# Mutational analysis of a nanobody designed against a DUF2190 protein

Target, a DUF2190 domain-containing protein from Burkholderiales: MGISSLFRGRVAEAAIAAHLILKGGVGAMSCVVAAAATDKLLGTSDELDHVTGEMVDMSVSPIASVRLGGTVVAGDPLTSDANGKAIATTTTGNRIIGFAEVGGVLNDVITYLRAPGVI

Starting nanobody (VHH): QWQLVESGGGLVQAGGSLRLSCTASGFTDSITVMGWYRQTAGNEREWVALIRSSGRAFYADSVKGRFTISRDNAKNTVYLQMNSLKPEDTAVYYCTALVRKSARSADVYWGQGTPVTVSS

Predicted complex (target, then binder):
């Protein structure tokens, strides 16, 4: 038996574009694009687009990448908008994926310090 | 020359408490977030708690209600008070700092790690 992979793979239940925020799908070990700040945010898709049925590897590394849904300053806590893009949030009770490492504007891809949890 | 210096780790029985500290020095840029990640053998580092310079704290679901992070801005030091410790909390705890270089750039820095063992 070889050494197990340290990545968490999840099956795409719908098309998933690169660098979007993911939530769990209906099936076990599946995922779809997140649509709200209240979704349980698992992480972000990689640099490749995926079609339904493909395996999406989510990095478990402390640093990951995400596409922005609005203006963000370095250090901002990040949640999901309706399209799975990252936006800054200060709202108590929102789920976050982590903290912006890089500031940017709508549709920029930035790195973030991964810290999935509730603000 | 920057440093992140952790202390406070050790061996403790389940149900007990420990207080970790981490002092940051030598950073010329603003530290926007500090806190703690932990790592068990064979796994990636996982988030535990982070605190912004404003004092706003954020916790992983697994530690919320048991751990408290606080910050002394004058000393550039963060503390992690770990109460009601469980064997599952056994890990190496790494101090982490997000240092803002500009509105568009920050870097993440890691300490050497301090071991915590919780015996049952």
């Amino acid at each position: 038996m070889g050494i197990s992979s340290l990545f968490r793979g999840r099956v795409a239940e719908a098309a998933i574009a690169a660098h979007l925020i993911l939530k769990g799908g209906v099936g076990a070990m599946s995922c779809v694009v997140a649509a709200a700040a209240t979704d349980k945010l698992l992480g972000t898709s990689d640099e490749l687009d995926h079609v339904t049925g493909e395996m999406v590897d989510m990095s478990v590394s402390p640093i990951a990448s995400v596409r922005l849904g609005g203006t963000v300053v370095a250090g901002d806590p990040l949640t999901s908008d309706a399209n799975g893009k990252a936006i800054a949030t200060t709202t108590t009770g929102n789920r976050i994926i982590g903290f912006a490492e890089v500031g940017g504007v709508l549709n920029d891809v930035i790195t973030y310090l991964r810290a999935p949890g509730v603000i | 020359q920057w440093q992140l210096v952790e202390s406070g780790g050790g061996l403790v029985q389940a149900g007990g408490s420990l207080r970790l500290s981490c002092t940051a020095s030598g950073f010329t840029d603003s530290i926007t977030v500090m806190g703690w990640y932990r790592q068990t053998a064979g796994n990636e580092r996982e988030w535990v708690a982070l605190i912004r310079s404003s004092g706003r704290a954020f916790y992983a679901d697994s530690v919320k209600g048991r751990f408290t992070i606080s910050r002394d801005n004058a000393k550039n030091t963060v503390y992690l008070q770990m109460n009601s410790l469980k064997p599952e909390d056994t890990a190496v705890y790494y101090c982490t700092a997000l240092v803002r270089k500009s509105a568009r750039s920050a870097d993440v820095y890691w300490g050497q790690g301090t071991p915590v063992t919780v015996s049952s």

The site comprised mainly strands and loops. Target Pro77, Ile96, Phe99, Leu113 and Ile119 offered nonpolar surface, while the loops around target Ala74 and Glu101 offered backbone hydrogen bonding. All structures and binding effects described here were predicted by computation, and none was measured.

Numbering is sequential along each chain and follows no antibody convention. Residues belong to the binder unless assigned to the target. Each mutant was built from, and compared with, the best design so far, termed the template.

## 1. Ala57→Ile + Phe58→Ile

In the prediction, Ala57→Ile + Phe58→Ile made the binder much stickier toward the target. In CDR2, Phe58 had rested against target Ile96, Phe99 and Ile119. Ile58 kept the latter two, while Ile57 only grazed target Val118. Framework Trp47 gained a hydrogen bond to the target Pro116 backbone, so the smaller side chain at 58 may have improved seating, although neither mutation was isolated. This mutant became the template.

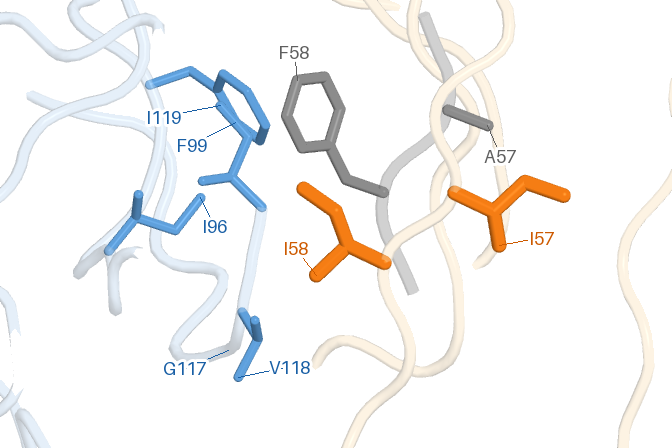
Phe58→Ile and Ala57→Ile near target Ile96, Phe99, Val118 and Ile119, with old side chains gray, new ones orange and target residues blue. Only one of the repeated predictions is pictured each time, with dashes for its possible hydrogen bonds; the text goes by what most predictions agree on, which may be fewer bonds.

## 2. Thr32→Met + Ile58→Phe

Per the model, Thr32→Met + Ile58→Phe probably impaired recognition severely. Met32 in CDR1 added target Ala74 to its contact with target Gly75, and Phe58 regained target Ile96. However, framework Tyr37, Glu44 and Asp61 lost contacts, suggesting that local bulk shifted the wider interface. The template was retained.

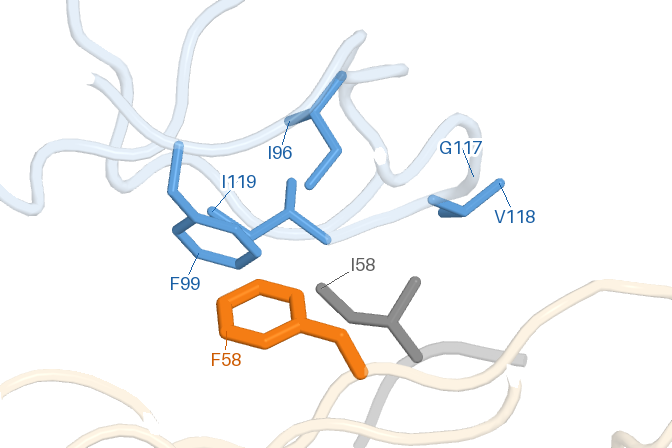
Ile58→Phe beside target Ile96, Phe99 and Ile119.

## 3. Ile58→Tyr + Ala103→Pro

With Ile58→Tyr + Ala103→Pro, predicted affinity fell sharply. Pro103 in CDR3 preserved the backbone hydrogen bond to target Ala74, and Tyr58 reached target Ile96 as phenylalanine had. An aromatic ring at 58 was again a plausible liability, though proline's rigidity could have contributed. Neither mutation was kept.

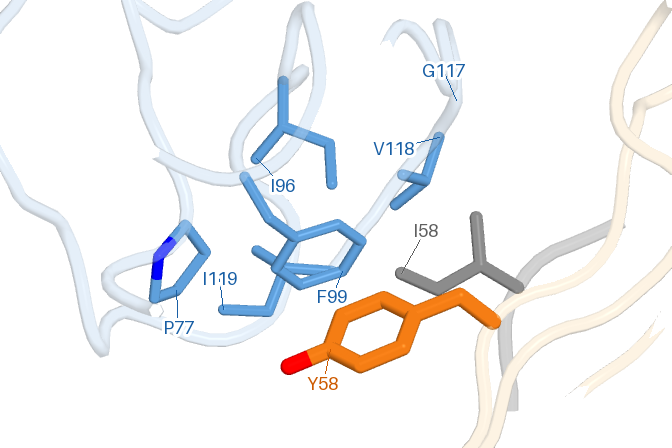
Ile58→Tyr among target Pro77, Ile96, Phe99 and Ile119.

## 4. Thr32→Tyr + Leu98→Phe

Thr32→Tyr + Leu98→Phe left the modelled binder far less sticky. Thr32 had lain against target Gly75, and CDR3 Leu98 against target Phe99, but the mutant could not be placed reliably on the target. The larger rings may have crowded these positions, and both were discarded.

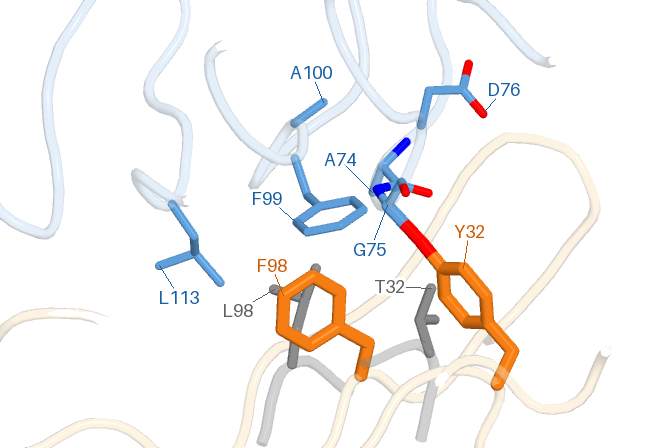
Leu98→Phe and Thr32→Tyr with target Ala74, Gly75, Phe99 and Leu113.

## 5. Val33→Phe + Ile58→Leu

The model indicated that Val33→Phe + Ile58→Leu probably left recognition intact. Phe33 kept valine's contact with target Phe99 and extended to target Leu113. Leu58 exchanged target Phe99 for target Ile96 and Val118 while holding target Ile119. Another aliphatic side chain thus appeared acceptable at 58, but the template was unchanged.

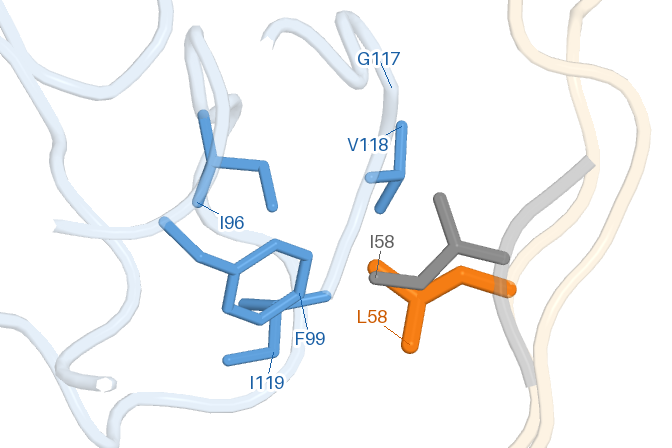
Ile58→Leu near target Ile96, Phe99, Val118 and Ile119.

## 6. Arg52→Lys + Ile58→Phe

Computed affinity dropped steeply with Arg52→Lys + Ile58→Phe. Both original CDR2 residues had contacted target Phe99, whereas the mutant gave no trustworthy binding arrangement. The result fitted a penalty for aromatics at 58 without excluding an effect of lysine. The pair was rejected.

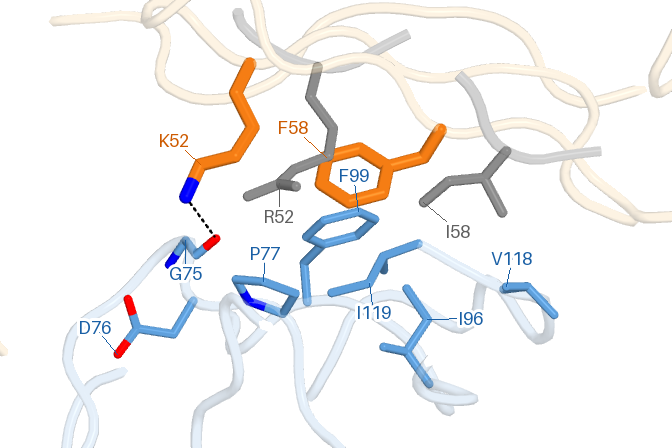
Ile58→Phe and Arg52→Lys with target Pro77, Ile96, Phe99 and Ile119.

## 7. Val33→Gly + Arg56→Met

Val33→Gly + Arg56→Met left the binder about as sticky as before in the prediction. Gly33 lost the contact with target Phe99. In CDR2, Met56 traded arginine's hydrogen bond to target Thr92 for packing against target Pro77, Thr90 and Ile119. Gains and losses may have cancelled, and the template stood.

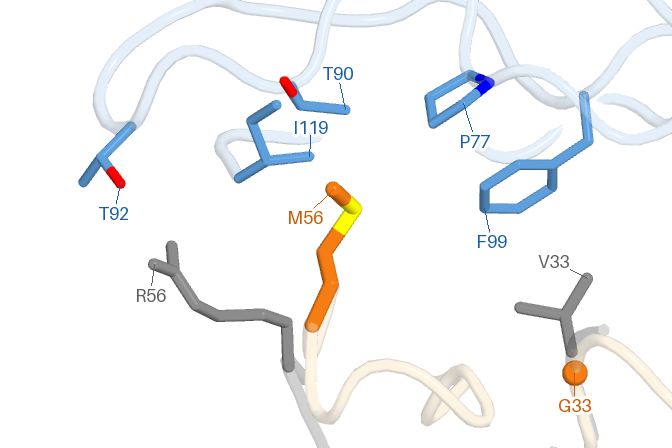
Arg56→Met and Val33→Gly near target Pro77, Thr90, Thr92, Phe99 and Ile119.

## 8. Ile58→Tyr + Asp107→Asn

According to the model, Ile58→Tyr + Asp107→Asn probably weakened recognition greatly. Asp107 in CDR3 had made no stable contact, and Asn107 merely brushed target Glu101. Tyr58 again added target Ile96, while Glu44 lost its hydrogen bond to target Ser61. Given the earlier aromatic mutants, tyrosine was the likelier cause. The mutant was set aside.

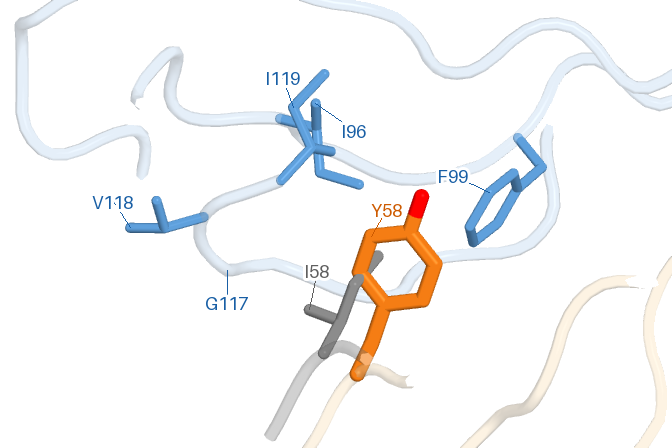
Ile58→Tyr beside target Ile96, Phe99 and Ile119.

## 9. Thr32→Tyr + Ala106→His

With Thr32→Tyr + Ala106→His, expected affinity fell substantially. Ala106 in CDR3 had sat against target Glu101 and shared a backbone hydrogen bond with it, possibly leaving little room for histidine. As in mutant 4, no dependable complex emerged, which also cast suspicion on their shared Tyr32. Neither mutation was carried forward.

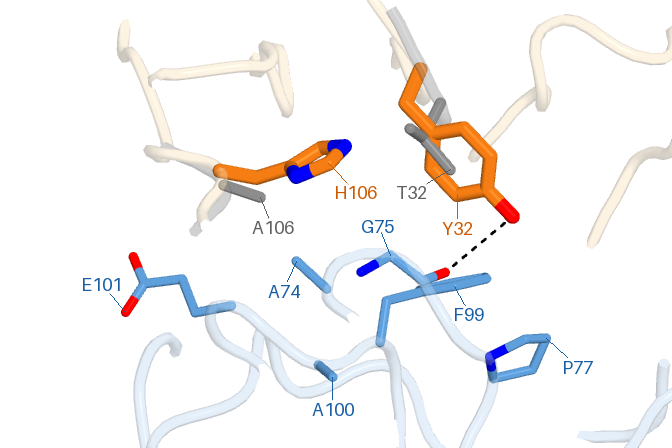
Ala106→His and Thr32→Tyr with target Ala74, Gly75, Phe99 and Glu101.

## 10. Ile57→Asn + Ala103→Gly

Ile57→Asn + Ala103→Gly was predicted to make the binder much less sticky. Asn57 lost the faint contact with target Val118, and Gly103 lost the backbone hydrogen bond to target Ala74. Glycine's flexibility may have loosened this part of CDR3, although the polar residue at 57 could also have mattered. The template remained.

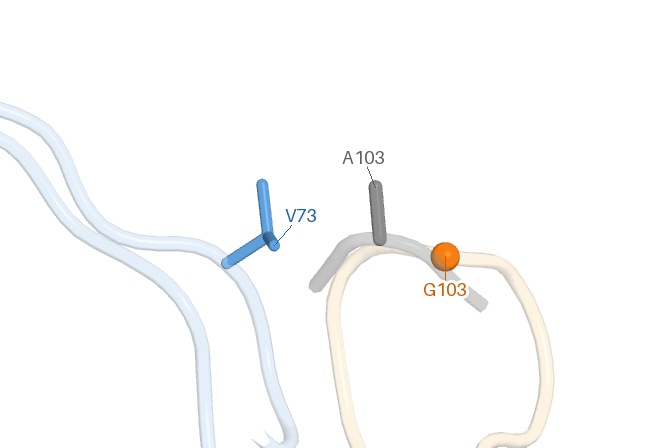
Ala103→Gly next to target Val73.

## 11. Leu50→Thr + Arg100→Tyr

In the model, Leu50→Thr + Arg100→Tyr probably damaged recognition badly. Thr50 in CDR2 still met target Phe99, and Tyr100 in CDR3 settled against target Ala74, which arginine had only skimmed. Framework contacts were both gained and lost, leaving no clear explanation, though threonine offers a phenyl ring less nonpolar surface than leucine does. Both mutations were dropped.

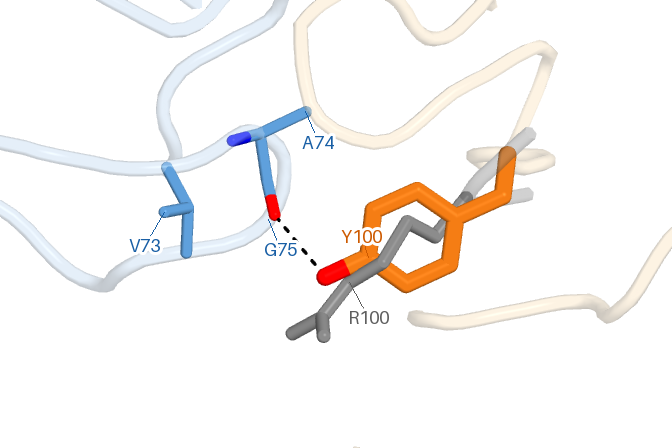
Arg100→Tyr beside target Val73, Ala74 and Gly75.

## 12. Ile58→Gly + Ala103→Val

Predicted affinity fell with Ile58→Gly + Ala103→Val. Val103 retained the backbone bond to target Ala74 and added target Val73. Gly58, however, gave up target Phe99 and Ile119, and Trp47 lost its hydrogen bond to target Pro116. Position 58 therefore seemed to need some nonpolar bulk. The template was kept.

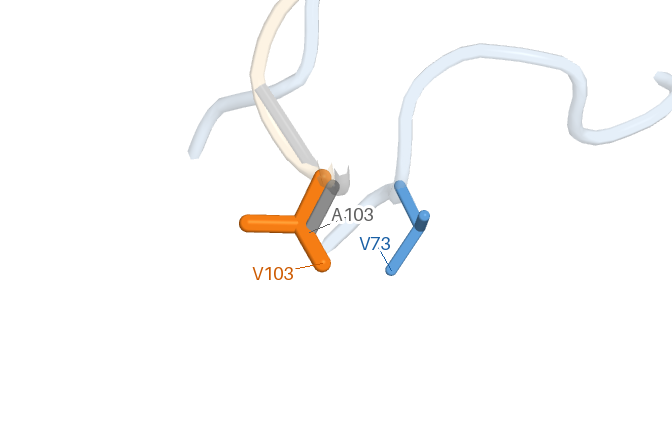
Ala103→Val next to target Val73.

## 13. Val33→Ile + Arg104→Lys

Val33→Ile + Arg104→Lys made the modelled binder neither appreciably more nor less sticky. Ile33 maintained contact with target Phe99, and Lys104 in CDR3 kept the backbone hydrogen bond to target Gly103. These conservative replacements apparently did the same work as the originals and were not adopted.

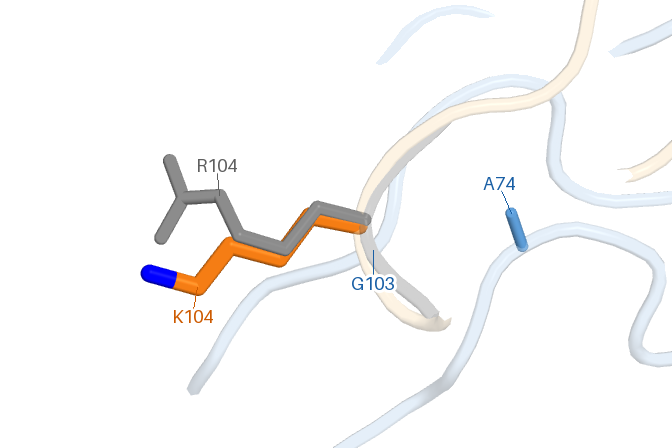
Arg104→Lys with target Ala74 and Gly103.

## 14. Arg52→Leu + Arg56→Lys

Per the model, Arg52→Leu + Arg56→Lys probably enhanced recognition. Leu52 took over arginine's contact with target Phe99, perhaps avoiding the cost of partly burying a charge. Lys56 preserved the hydrogen bond to target Thr92 and also leaned on target Ile119, a dual role suited to an amine on a hydrocarbon chain. Their separate contributions were unresolved, and both entered the template.

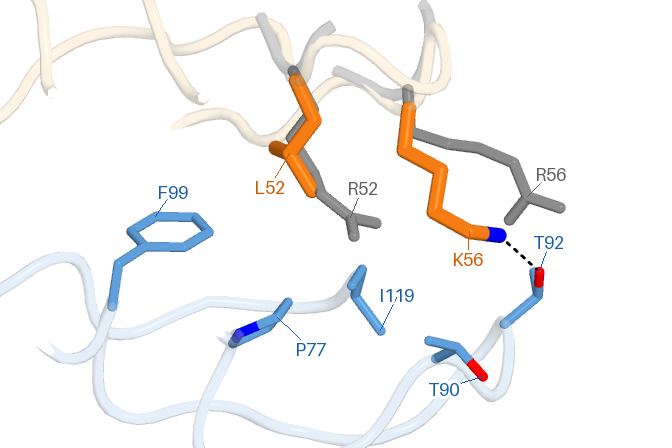
Arg52→Leu and Arg56→Lys near target Pro77, Thr92, Phe99 and Ile119.

## 15. Ala106→Gly + Asp107→Asn

With Ala106→Gly + Asp107→Asn, computed affinity rose. Gly106 gave up alanine's packing against target Glu101 but kept the backbone bond, and Leu98 now reached that glutamate. Asn107 touched it only lightly, yet removing a negative charge nearby may have eased repulsion. Glu44 lost its hydrogen bond to target Ser61, suggesting that this bond was dispensable. The mutant became the template.

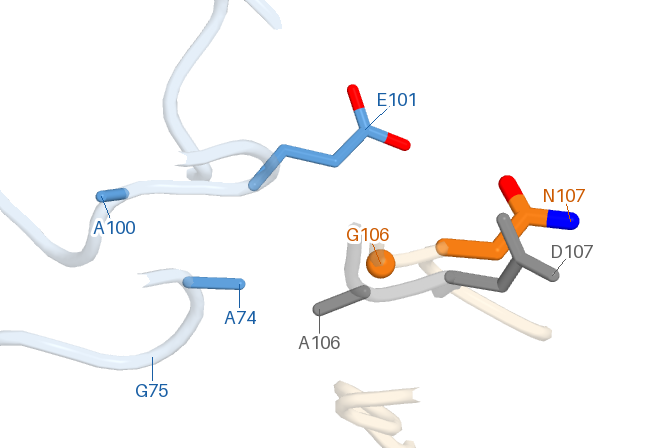
Ala106→Gly and Asp107→Asn with target Ala74, Gly75, Ala100 and Glu101.

## 16. Leu50→Phe + Arg104→Ile

Leu50→Phe + Arg104→Ile left predicted stickiness essentially unchanged. Phe50 spread beyond target Phe99 to target Leu113 and Ala115, a gain possibly offset by lost packing at Glu44. Ile104 no longer met target Gly104 but held the backbone bond to target Gly103. The template was retained.

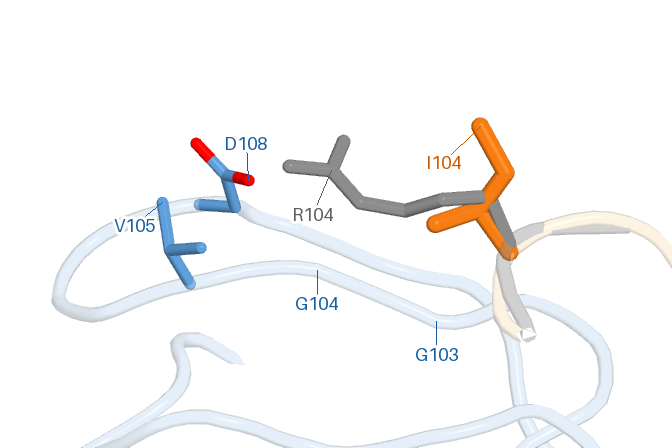
Arg104→Ile near target Gly103, Gly104, Val105 and Asp108.

## 17. Leu52→Val + Gly106→Lys

The model indicated that Leu52→Val + Gly106→Lys probably impaired recognition severely. Val52 still contacted target Phe99, but the backbone bonds from position 106 to target Glu101 and from Ala103 to target Ala74 disappeared. Lysine may have displaced CDR3, and new hydrogen bonds between Asn107 and target Glu101 evidently did not compensate. The mutant was rejected.

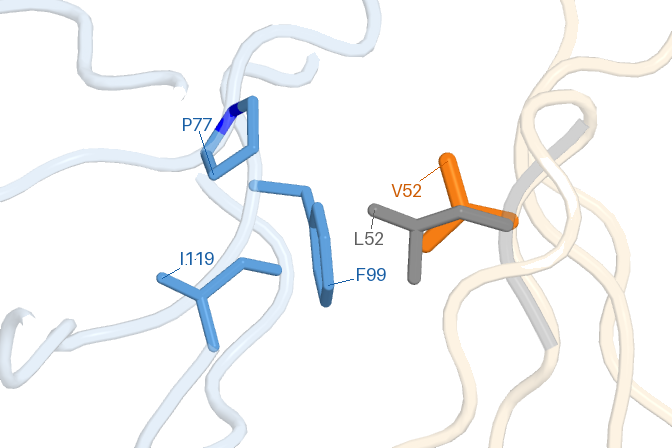
Leu52→Val beside target Pro77, Phe99 and Ile119.

## 18. Lys56→Thr + Arg104→Met

With Lys56→Thr + Arg104→Met, predicted affinity stayed about where it was. Thr56 lost the hydrogen bond to target Thr92 and scarcely reached target Ile119, implying that neither contact was essential. Met104 preserved the backbone bond to target Gly103, as had every residue tried there. Neither mutation was adopted.

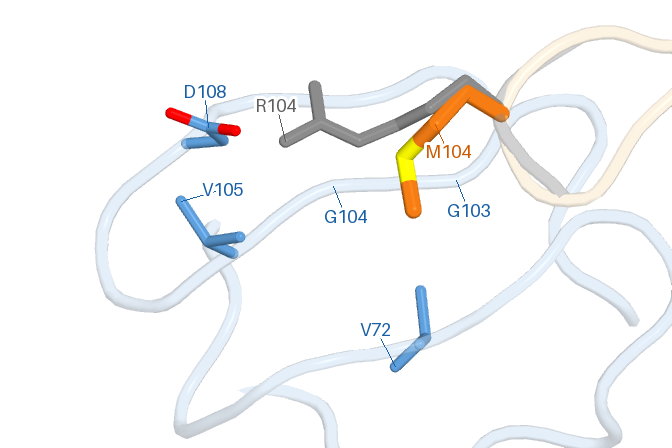
Arg104→Met near target Val72, Gly103, Gly104 and Asp108.

## Final design and preferences of the target

Mutant 15 was the best design, with predicted binding far better than that of the starting nanobody. It carried Arg52→Leu + Arg56→Lys + Ala57→Ile + Phe58→Ile + Ala106→Gly + Asp107→Asn, and its interface was modelled with confidence.

Final sequence: QWQLVESGGGLVQAGGSLRLSCTASGFTDSITVMGWYRQTAGNEREWVALILSSGKIIYADSVKGRFTISRDNAKNTVYLQMNSLKPEDTAVYYCTALVRKSARSGNVYWGQGTPVTVSS

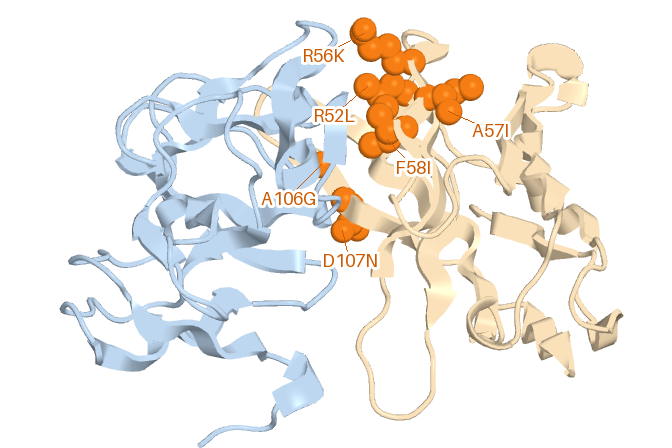
The final complex, with the target pale blue, the binder pale orange and side chains differing from the start as orange spheres.

The predictions favored an aliphatic cluster around target Phe99, formed by Val33, Leu50, Leu52, Ile58 and Leu98, with Ile57 at its margin. Framework aromatics extended the interface, Tyr37 and Trp110 covering target Pro62 and Leu113, and Trp47 covering target Ala115 to Gly117. They also favored a CDR3 whose backbone at 103, 104 and 106 bonded to target Ala74, Gly103 and Glu101, respectively, with a small residue at 106 paired with neutral Asn107. Positions 33, 56 and 104 accepted varied side chains.

Because mutations came in pairs, individual liabilities remained inferences. The predictions most consistently disfavored aromatics at 58, tyrosine at 32 and large residues at 106. Thinner evidence argued against glycine at 58 or 103 and threonine at 50.